# Design review: a minibinder against a head decoration protein

The binder covered a patch of β-strands and neighbouring loops on a head decoration protein from Pseudomonadota. This surface mixed hydrophobic side chains with polar and charged ones, and the 69-residue minibinder laid two helices across it. All structures were computed, and every binding outcome is a prediction from the modelled interface, not a measurement.

Target sequence: MENIGPNPFAPGMTSSMFIPDQLIAGQLQLVTDSVTMAQFGLLKRGSVLGMNKSGEYVLSVKTATDGSEKPAAILVDAVDTTVSSQTAGVYLMGEFNAHRIIFDKSWTLAELKTALRPFSIFLKDSTPGF

Starting binder: SKEDYDRFVRDAYRLTERNFNKMDRETAGVRSKREADRIIREILQEMAREYRAFHRATRERLRRKAAAQ

Modelled complex:
Amino acid sequence: MENIGPNPFAPGMTSSMFIPDQLIAGQLQLVTDSVTMAQFGLLKRGSVLGMNKSGEYVLSVKTATDGSEKPAAILVDAVDTTVSSQTAGVYLMGEFNAHRIIFDKSWTLAELKTALRPFSIFLKDSTPGF
Amino acid sequence: SKEDYDRFVRDAYRLTERNFNKMDRETAGVRSKREADRIIREILQEMAREYRAFHRATRERLRRKAAAQ
Repeated sequence: MENIGPNPFAPGMTSSMFIPDQLIAGQLQLVTDSVTMAQFGLLKRGSVLGMNKSGEYVLSVKTATDGSEKPAAILVDAVDTTVSSQTAGVYLMGEFNAHRIIFDKSWTLAELKTALRPFSIFLKDSTPGF
Repeated sequence: SKEDYDRFVRDAYRLTERNFNKMDRETAGVRSKREADRIIREILQEMAREYRAFHRATRERLRRKAAAQ
């Protein structure tokens, strides 16, 4: 079911591999679940999420007061919640590349490393640049 | 509420700490890397079930509270 489009790097390039987006950064067992994403907007894979007062997930905003200011999950695949809530997969535990997560500007990476640790979500500096 | 939220974070911390302390305890004195890895893997599998259940219970509690006002 994957979209196998043209290689975006060069016409006629026949490389045996694309350089994939590397969100997963370790061997700690990943724990996933299916959750309800509240109406919010378009969210990308690797977005840092918090749970609101209704038990639904939105992008975590450090200055929020609805519960989402406490990050607790990482979004598995992009989801569009601009019109309505949606079901989406989230990671509840794992090791993730700190340079590939997506988070609101209210956070610094250092703050997220600390805030996510209670949930066994560990942000690592893996394989910086090639 | 803030109280429900603080409880969620506190309970997550306790669950995480308990399982990692169990890993340390059950691998103490284990001389084989293979056996230590097996023990850790089994604990992680149990922890995964606990995490999913813990998160689901929290979501349901909040959902019910929101519906009741």

Helix 1 ran from the target's Lys70 loop past the loop holding Pro118, Phe119 and Ser120. Helix 2 stretched from target Leu28 across the strands to Ser54. Each step made one swap in the reference, meaning the best design up to that point, and was compared with it.

## Helix 2 along the Asp33 strand

The R52V swap, in helix 2, left predicted affinity about the same, and the starting design remained the reference. Binder Arg52 had lain against target Val31 and Asp33 and hydrogen-bonded to the Thr32 backbone. Valine only grazed these residues and target Leu92, which suggested that the arginine's contacts brought little net benefit.

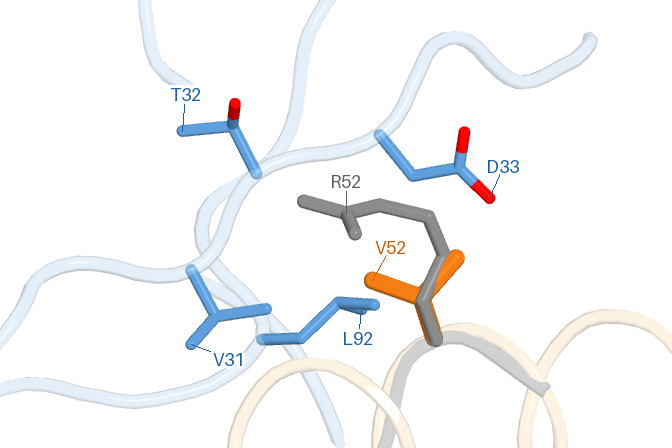
R52V beside target Val31, Thr32, Asp33 and Leu92, with the old binder laid onto the new pose, the old side chain gray, the new one orange and target residues blue. Each close-up shows one of several predicted models, with close polar atoms joined by dashes; some don't hold up in repeat predictions, and the text doesn't count them.

Two turns along, R59Q also made no clear difference in the prediction and was not kept. Glutamine gave up the arginine's salt bridge to target Asp33 and its contact with Val35, but still rested on Met51 and Tyr57. Binder His55 gained a hydrogen bond to target Tyr57, which may have offset the loss.

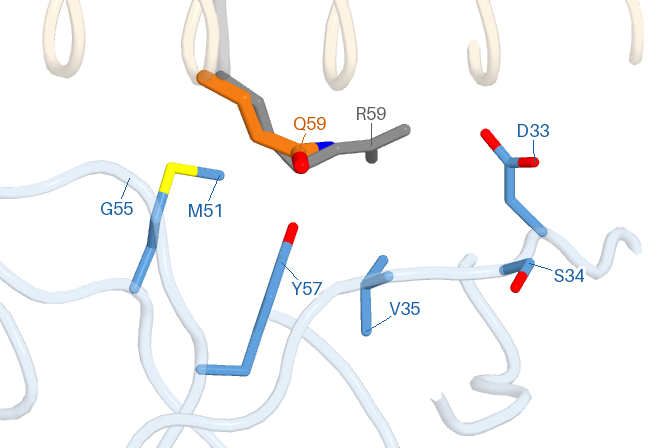
R59Q among target Asp33, Val35, Met51 and Tyr57.

## Helix 1 against the Pro118 loop

With Y13A, in helix 1, predicted affinity increased, and this design became the reference. The tyrosine had hardly reached target Pro118, whereas alanine sat against it and formed a backbone-to-backbone hydrogen bond with it. A small side chain well suited to a helix probably let the main chain settle closer to the loop.

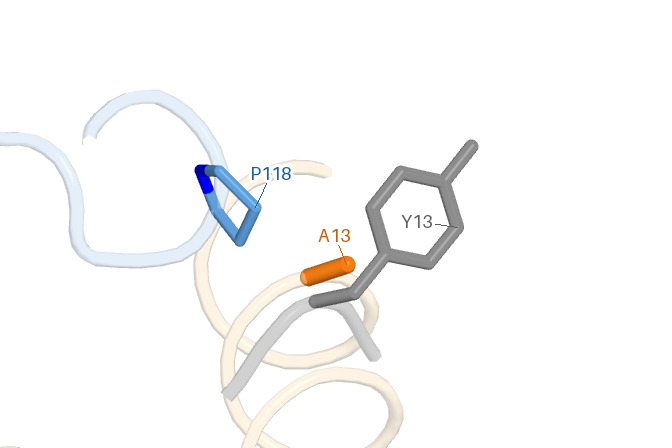
Y13A next to target Pro118.

The neighbouring swap, A12G, came out behind in the prediction and was dropped. The methyl group of binder Ala12 had fitted against target Pro118 and Phe119, which glycine scarcely touched. Binder Phe54 picked up contact with target Phe119, evidently without making up the difference. Glycine may also have loosened the helix.

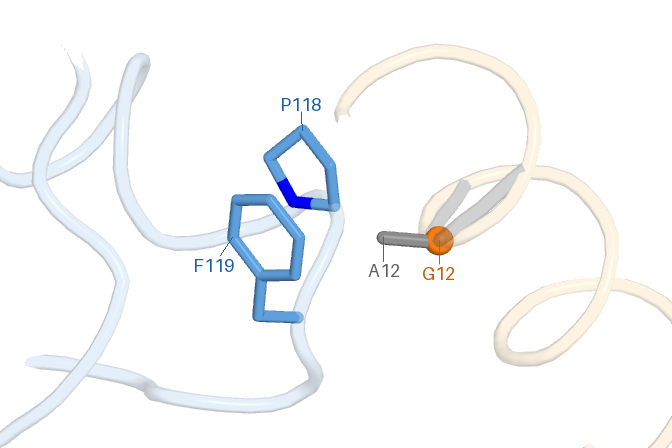
A12G by target Pro118 and Phe119, with the old binder laid onto the new pose.

## Helix 2 from target Gln29 to Asp33

The predicted effect of Q45I was neutral, so the reference stood. Binder Gln45 had only brushed target Gln29, and isoleucine found no lasting contact. The added hydrophobic surface apparently had nothing to bury itself against.

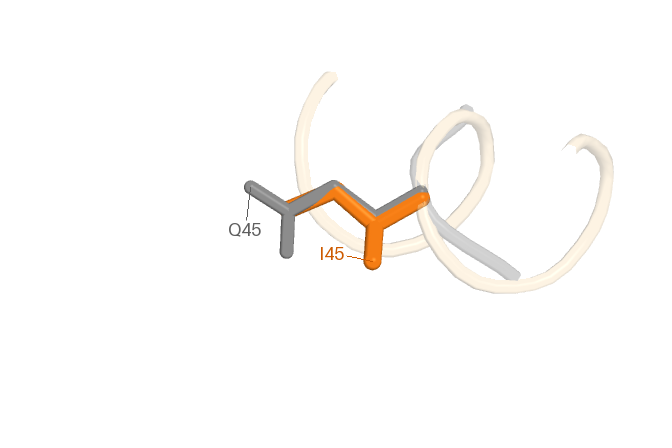
Q45I, with the old binder laid onto the new pose and no target residue near enough to draw.

The R52L variant was predicted to bind more tightly and was carried forward. Leucine leaned on target Asp33, replacing the arginine's contact with Val31 and hydrogen bond to the Thr32 backbone. Binder Leu44 took over from binder Phe20 against target Leu28, binder Arg59 gained a hydrogen bond to target Tyr57, and binder Ala48 lost touch with target Val31.

Hydrophobicity alone seemed an unlikely explanation, since valine had been neutral here, albeit in an earlier reference. Leucine reaches further and suits a helix better, and it may have helped reseat helix 2.

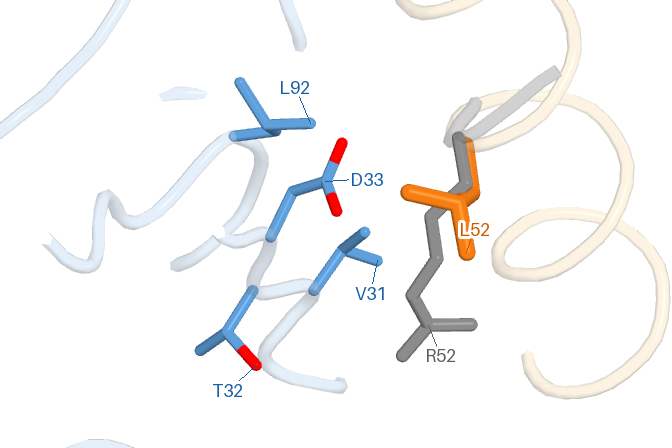
R52L beside target Val31, Thr32, Asp33 and Leu92.

## The Pro118, Lys70 and Ser54 loops

Back on helix 1, A13L finished level with the reference in the prediction, and alanine stayed. Leucine preserved both the packing and the backbone hydrogen bond with target Pro118, while binder Phe20 regained target Leu28. Small size was therefore apparently not essential at position 13.

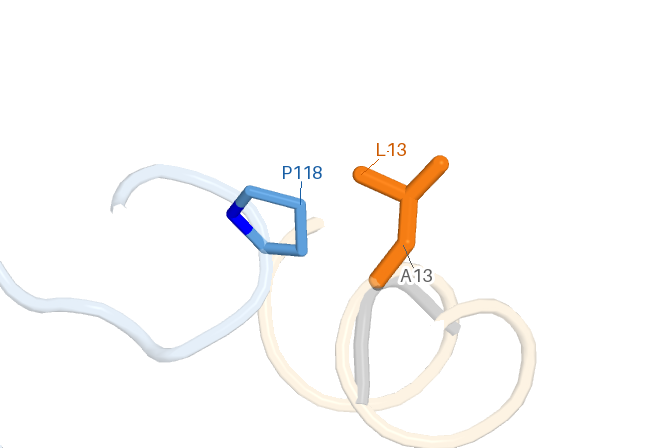
A13L next to target Pro118.

One turn earlier, V9K made the design less likely to bind, by the model, and was discarded. Binder Val9 had touched target Lys70, Pro118 and Phe119. Lysine kept only the proline contact, and binder Ala12 lost its own contact with that residue. The swap probably removed useful hydrophobic packing while placing a positive charge near the target's lysine.

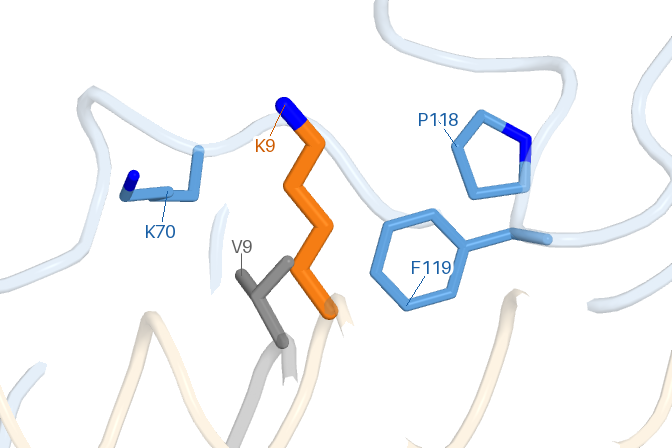
V9K among target Lys70, Pro118 and Phe119.

Near the end of helix 2, R63Q had no appreciable predicted effect and was not adopted. Arginine had skimmed target Ser54, and glutamine made similarly faint contact with Ser54 and Gly55. The position seemed too peripheral to matter much.

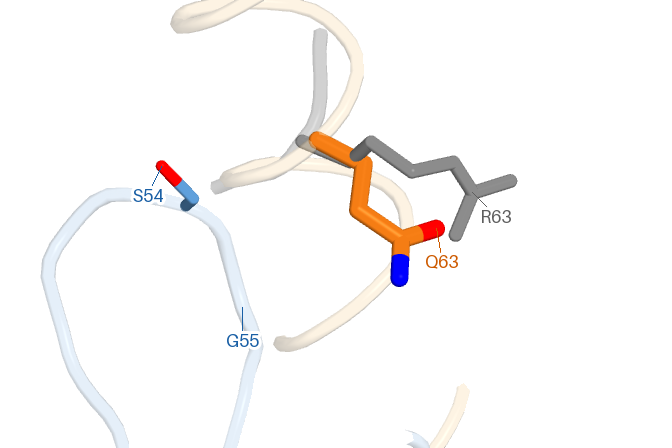
R63Q near target Ser54 and Gly55.

Predicted affinity decreased sharply with A13V, so the reference kept its alanine. Valine still touched target Pro118, but the backbone hydrogen bond was gone. Further along helix 1, binder Tyr5 lost its hydrogen bonds to the backbone of target Asn52 and Lys53, along with its contact with Gly67.

Alanine and leucine, the better residues at position 13, both favor helices and both made the backbone bond in their steps, unlike tyrosine and valine. Valine branches right beside the main chain, which may have disturbed how the whole helix sat.

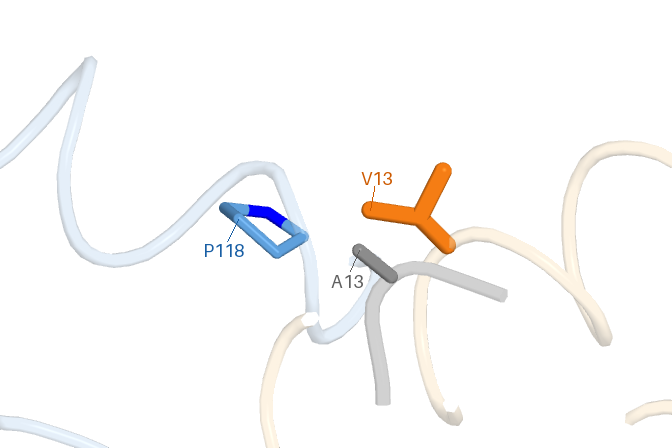
A13V next to target Pro118.

## Helix 2 over target Leu28 and Met93

L44P had a strongly negative predicted effect and was set aside. Binder Leu44 had nestled against target Leu28, while proline made only glancing contact with Gln29. Binder Phe20 moved onto target Leu28 and binder Thr16 onto target Ser120, but binder Ala12 lost target Pro118. Proline lacks the amide hydrogen that a helix needs, so distortion probably compounded the lost packing.

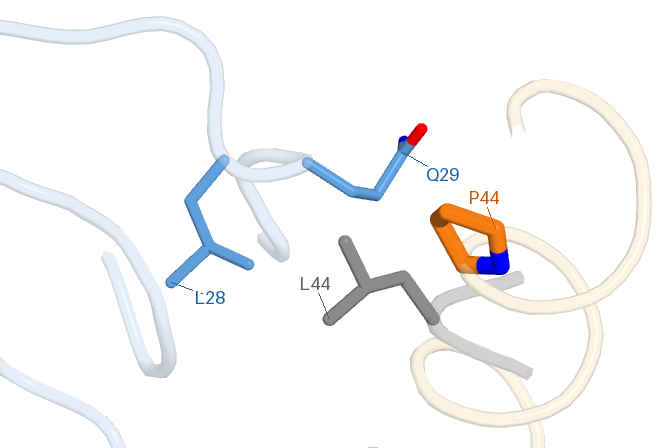
L44P near target Leu28 and Gln29.

The M47R variant was predicted to bind far more weakly, and methionine was retained. Binder Met47 had lain against target Met93, whereas arginine turned to touch and hydrogen-bond with target Ser120. Binder Leu44 picked up the vacated methionine contact.

The changes reached helix 1, where binder Asp6 lost its salt bridge to target Lys70, and binder Tyr5 traded hydrogen bonds to the backbone of target Asn52 and Lys53 for one to Gly67. A charge in a hydrophobic spot likely cost more than the new contacts returned.

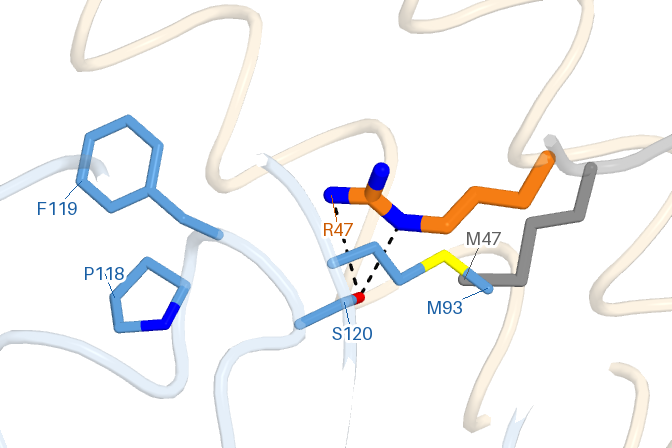
M47R among target Met93, Pro118, Phe119 and Ser120.

## The edge at target Lys70 and Ser54

Y5A, near the start of helix 1, came out ahead in the prediction and became the reference. The tyrosine had hydrogen-bonded to the backbone of target Met51, Asn52 and Lys53 and touched Gly67 and Lys70. Alanine retained only the Lys70 contact, and binder Arg59 lost its hydrogen bond to target Tyr57. The contacts did not explain this gain.

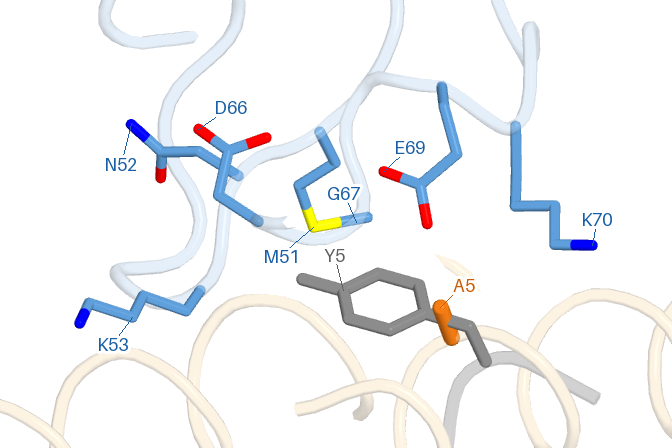
Y5A near target Met51, Asn52, Lys53, Gly67 and Lys70.

Predicted affinity held steady with the adjacent D6Q, which was not kept. Binder Asp6 had formed a salt bridge with target Lys70, and glutamine made no stable contact in its place. The ion pair may have been worth little, as is common where water competes for the charges.

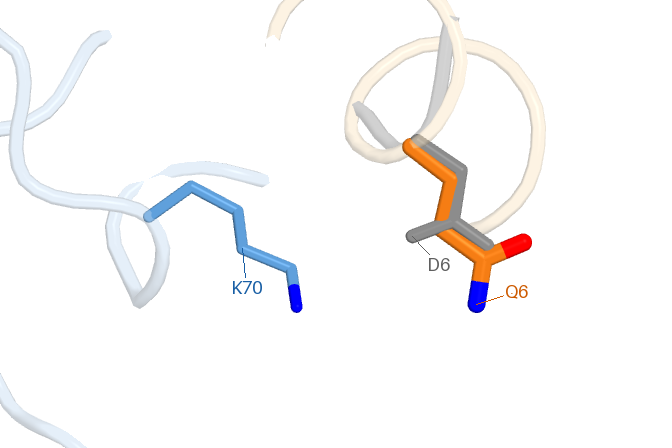
D6Q near target Lys70.

On helix 2, R63A left the design about as likely to bind, by the model, and the reference was unchanged. Like arginine, alanine merely brushed target Ser54. Together with the glutamine step, this suggested that neither charge nor length mattered much here.

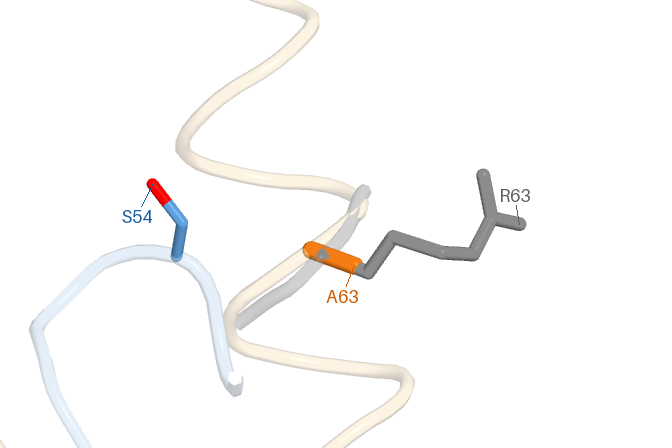
R63A near target Ser54.

## Between the strands and the Pro118 loop

The predicted effect of Y51V, in the middle of helix 2, was positive, and the swap was kept. Binder Tyr51 had reached to the target loop, lying against Phe119 and Ser120 and hydrogen-bonding to Ser120 and the Pro118 backbone. Valine instead sat on the target's strand residues Val31 and Met93, and binder Arg59 recovered its hydrogen bond to target Tyr57. Compact hydrophobic packing may have suited this space better than a bulky ring with a polar tip.

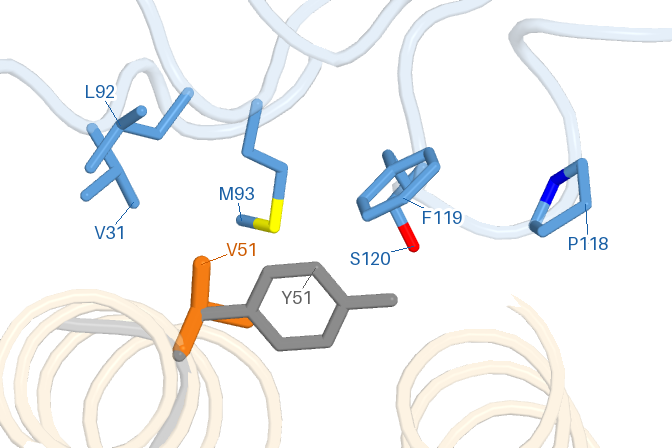
Y51V among target Val31, Met93, Pro118, Phe119 and Ser120.

## The whole interface

The best design combined Y5A, Y13A, Y51V and R52L. It came out far ahead of the start in the prediction, and its interface was modelled with confidence.

Final binder: SKEDADRFVRDAARLTERNFNKMDRETAGVRSKREADRIIREILQEMAREVLAFHRATRERLRRKAAAQ

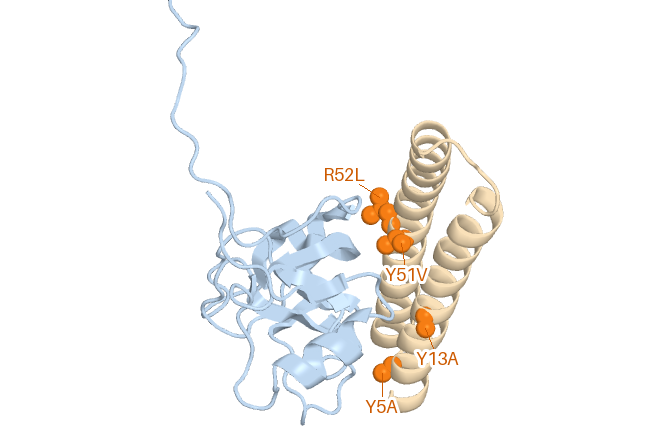
The final complex, with the target pale blue, the binder pale orange and side chains that differ from the start as orange spheres.

On helix 1, the predictions favored compact nonpolar side chains, with binder Val9 and Ala12 against target Pro118 and Phe119, and alanine over tyrosine at position 5. Position 13 did best with alanine or leucine, although its backbone hydrogen bond was not evident in the final model.

On helix 2, they favored a hydrophobic run of binder residues: Leu44 on target Leu28, Met47 on target Met93, Val51 on target Val31 and Met93, and leucine at position 52. Binder Phe8, Thr16, His55, Arg56 and Leu62 also lined the interface but were never swapped, so their importance remained untested. Binder positions 6, 45, 59 and 63 tolerated the swaps tried.

The predictions argued against glycine at binder position 12, valine or tyrosine at 13, proline at 44, and positive charge at 9 or 47. Overall, they favored intact helices with close-fitting nonpolar side chains over additional side-chain hydrogen bonds and salt bridges.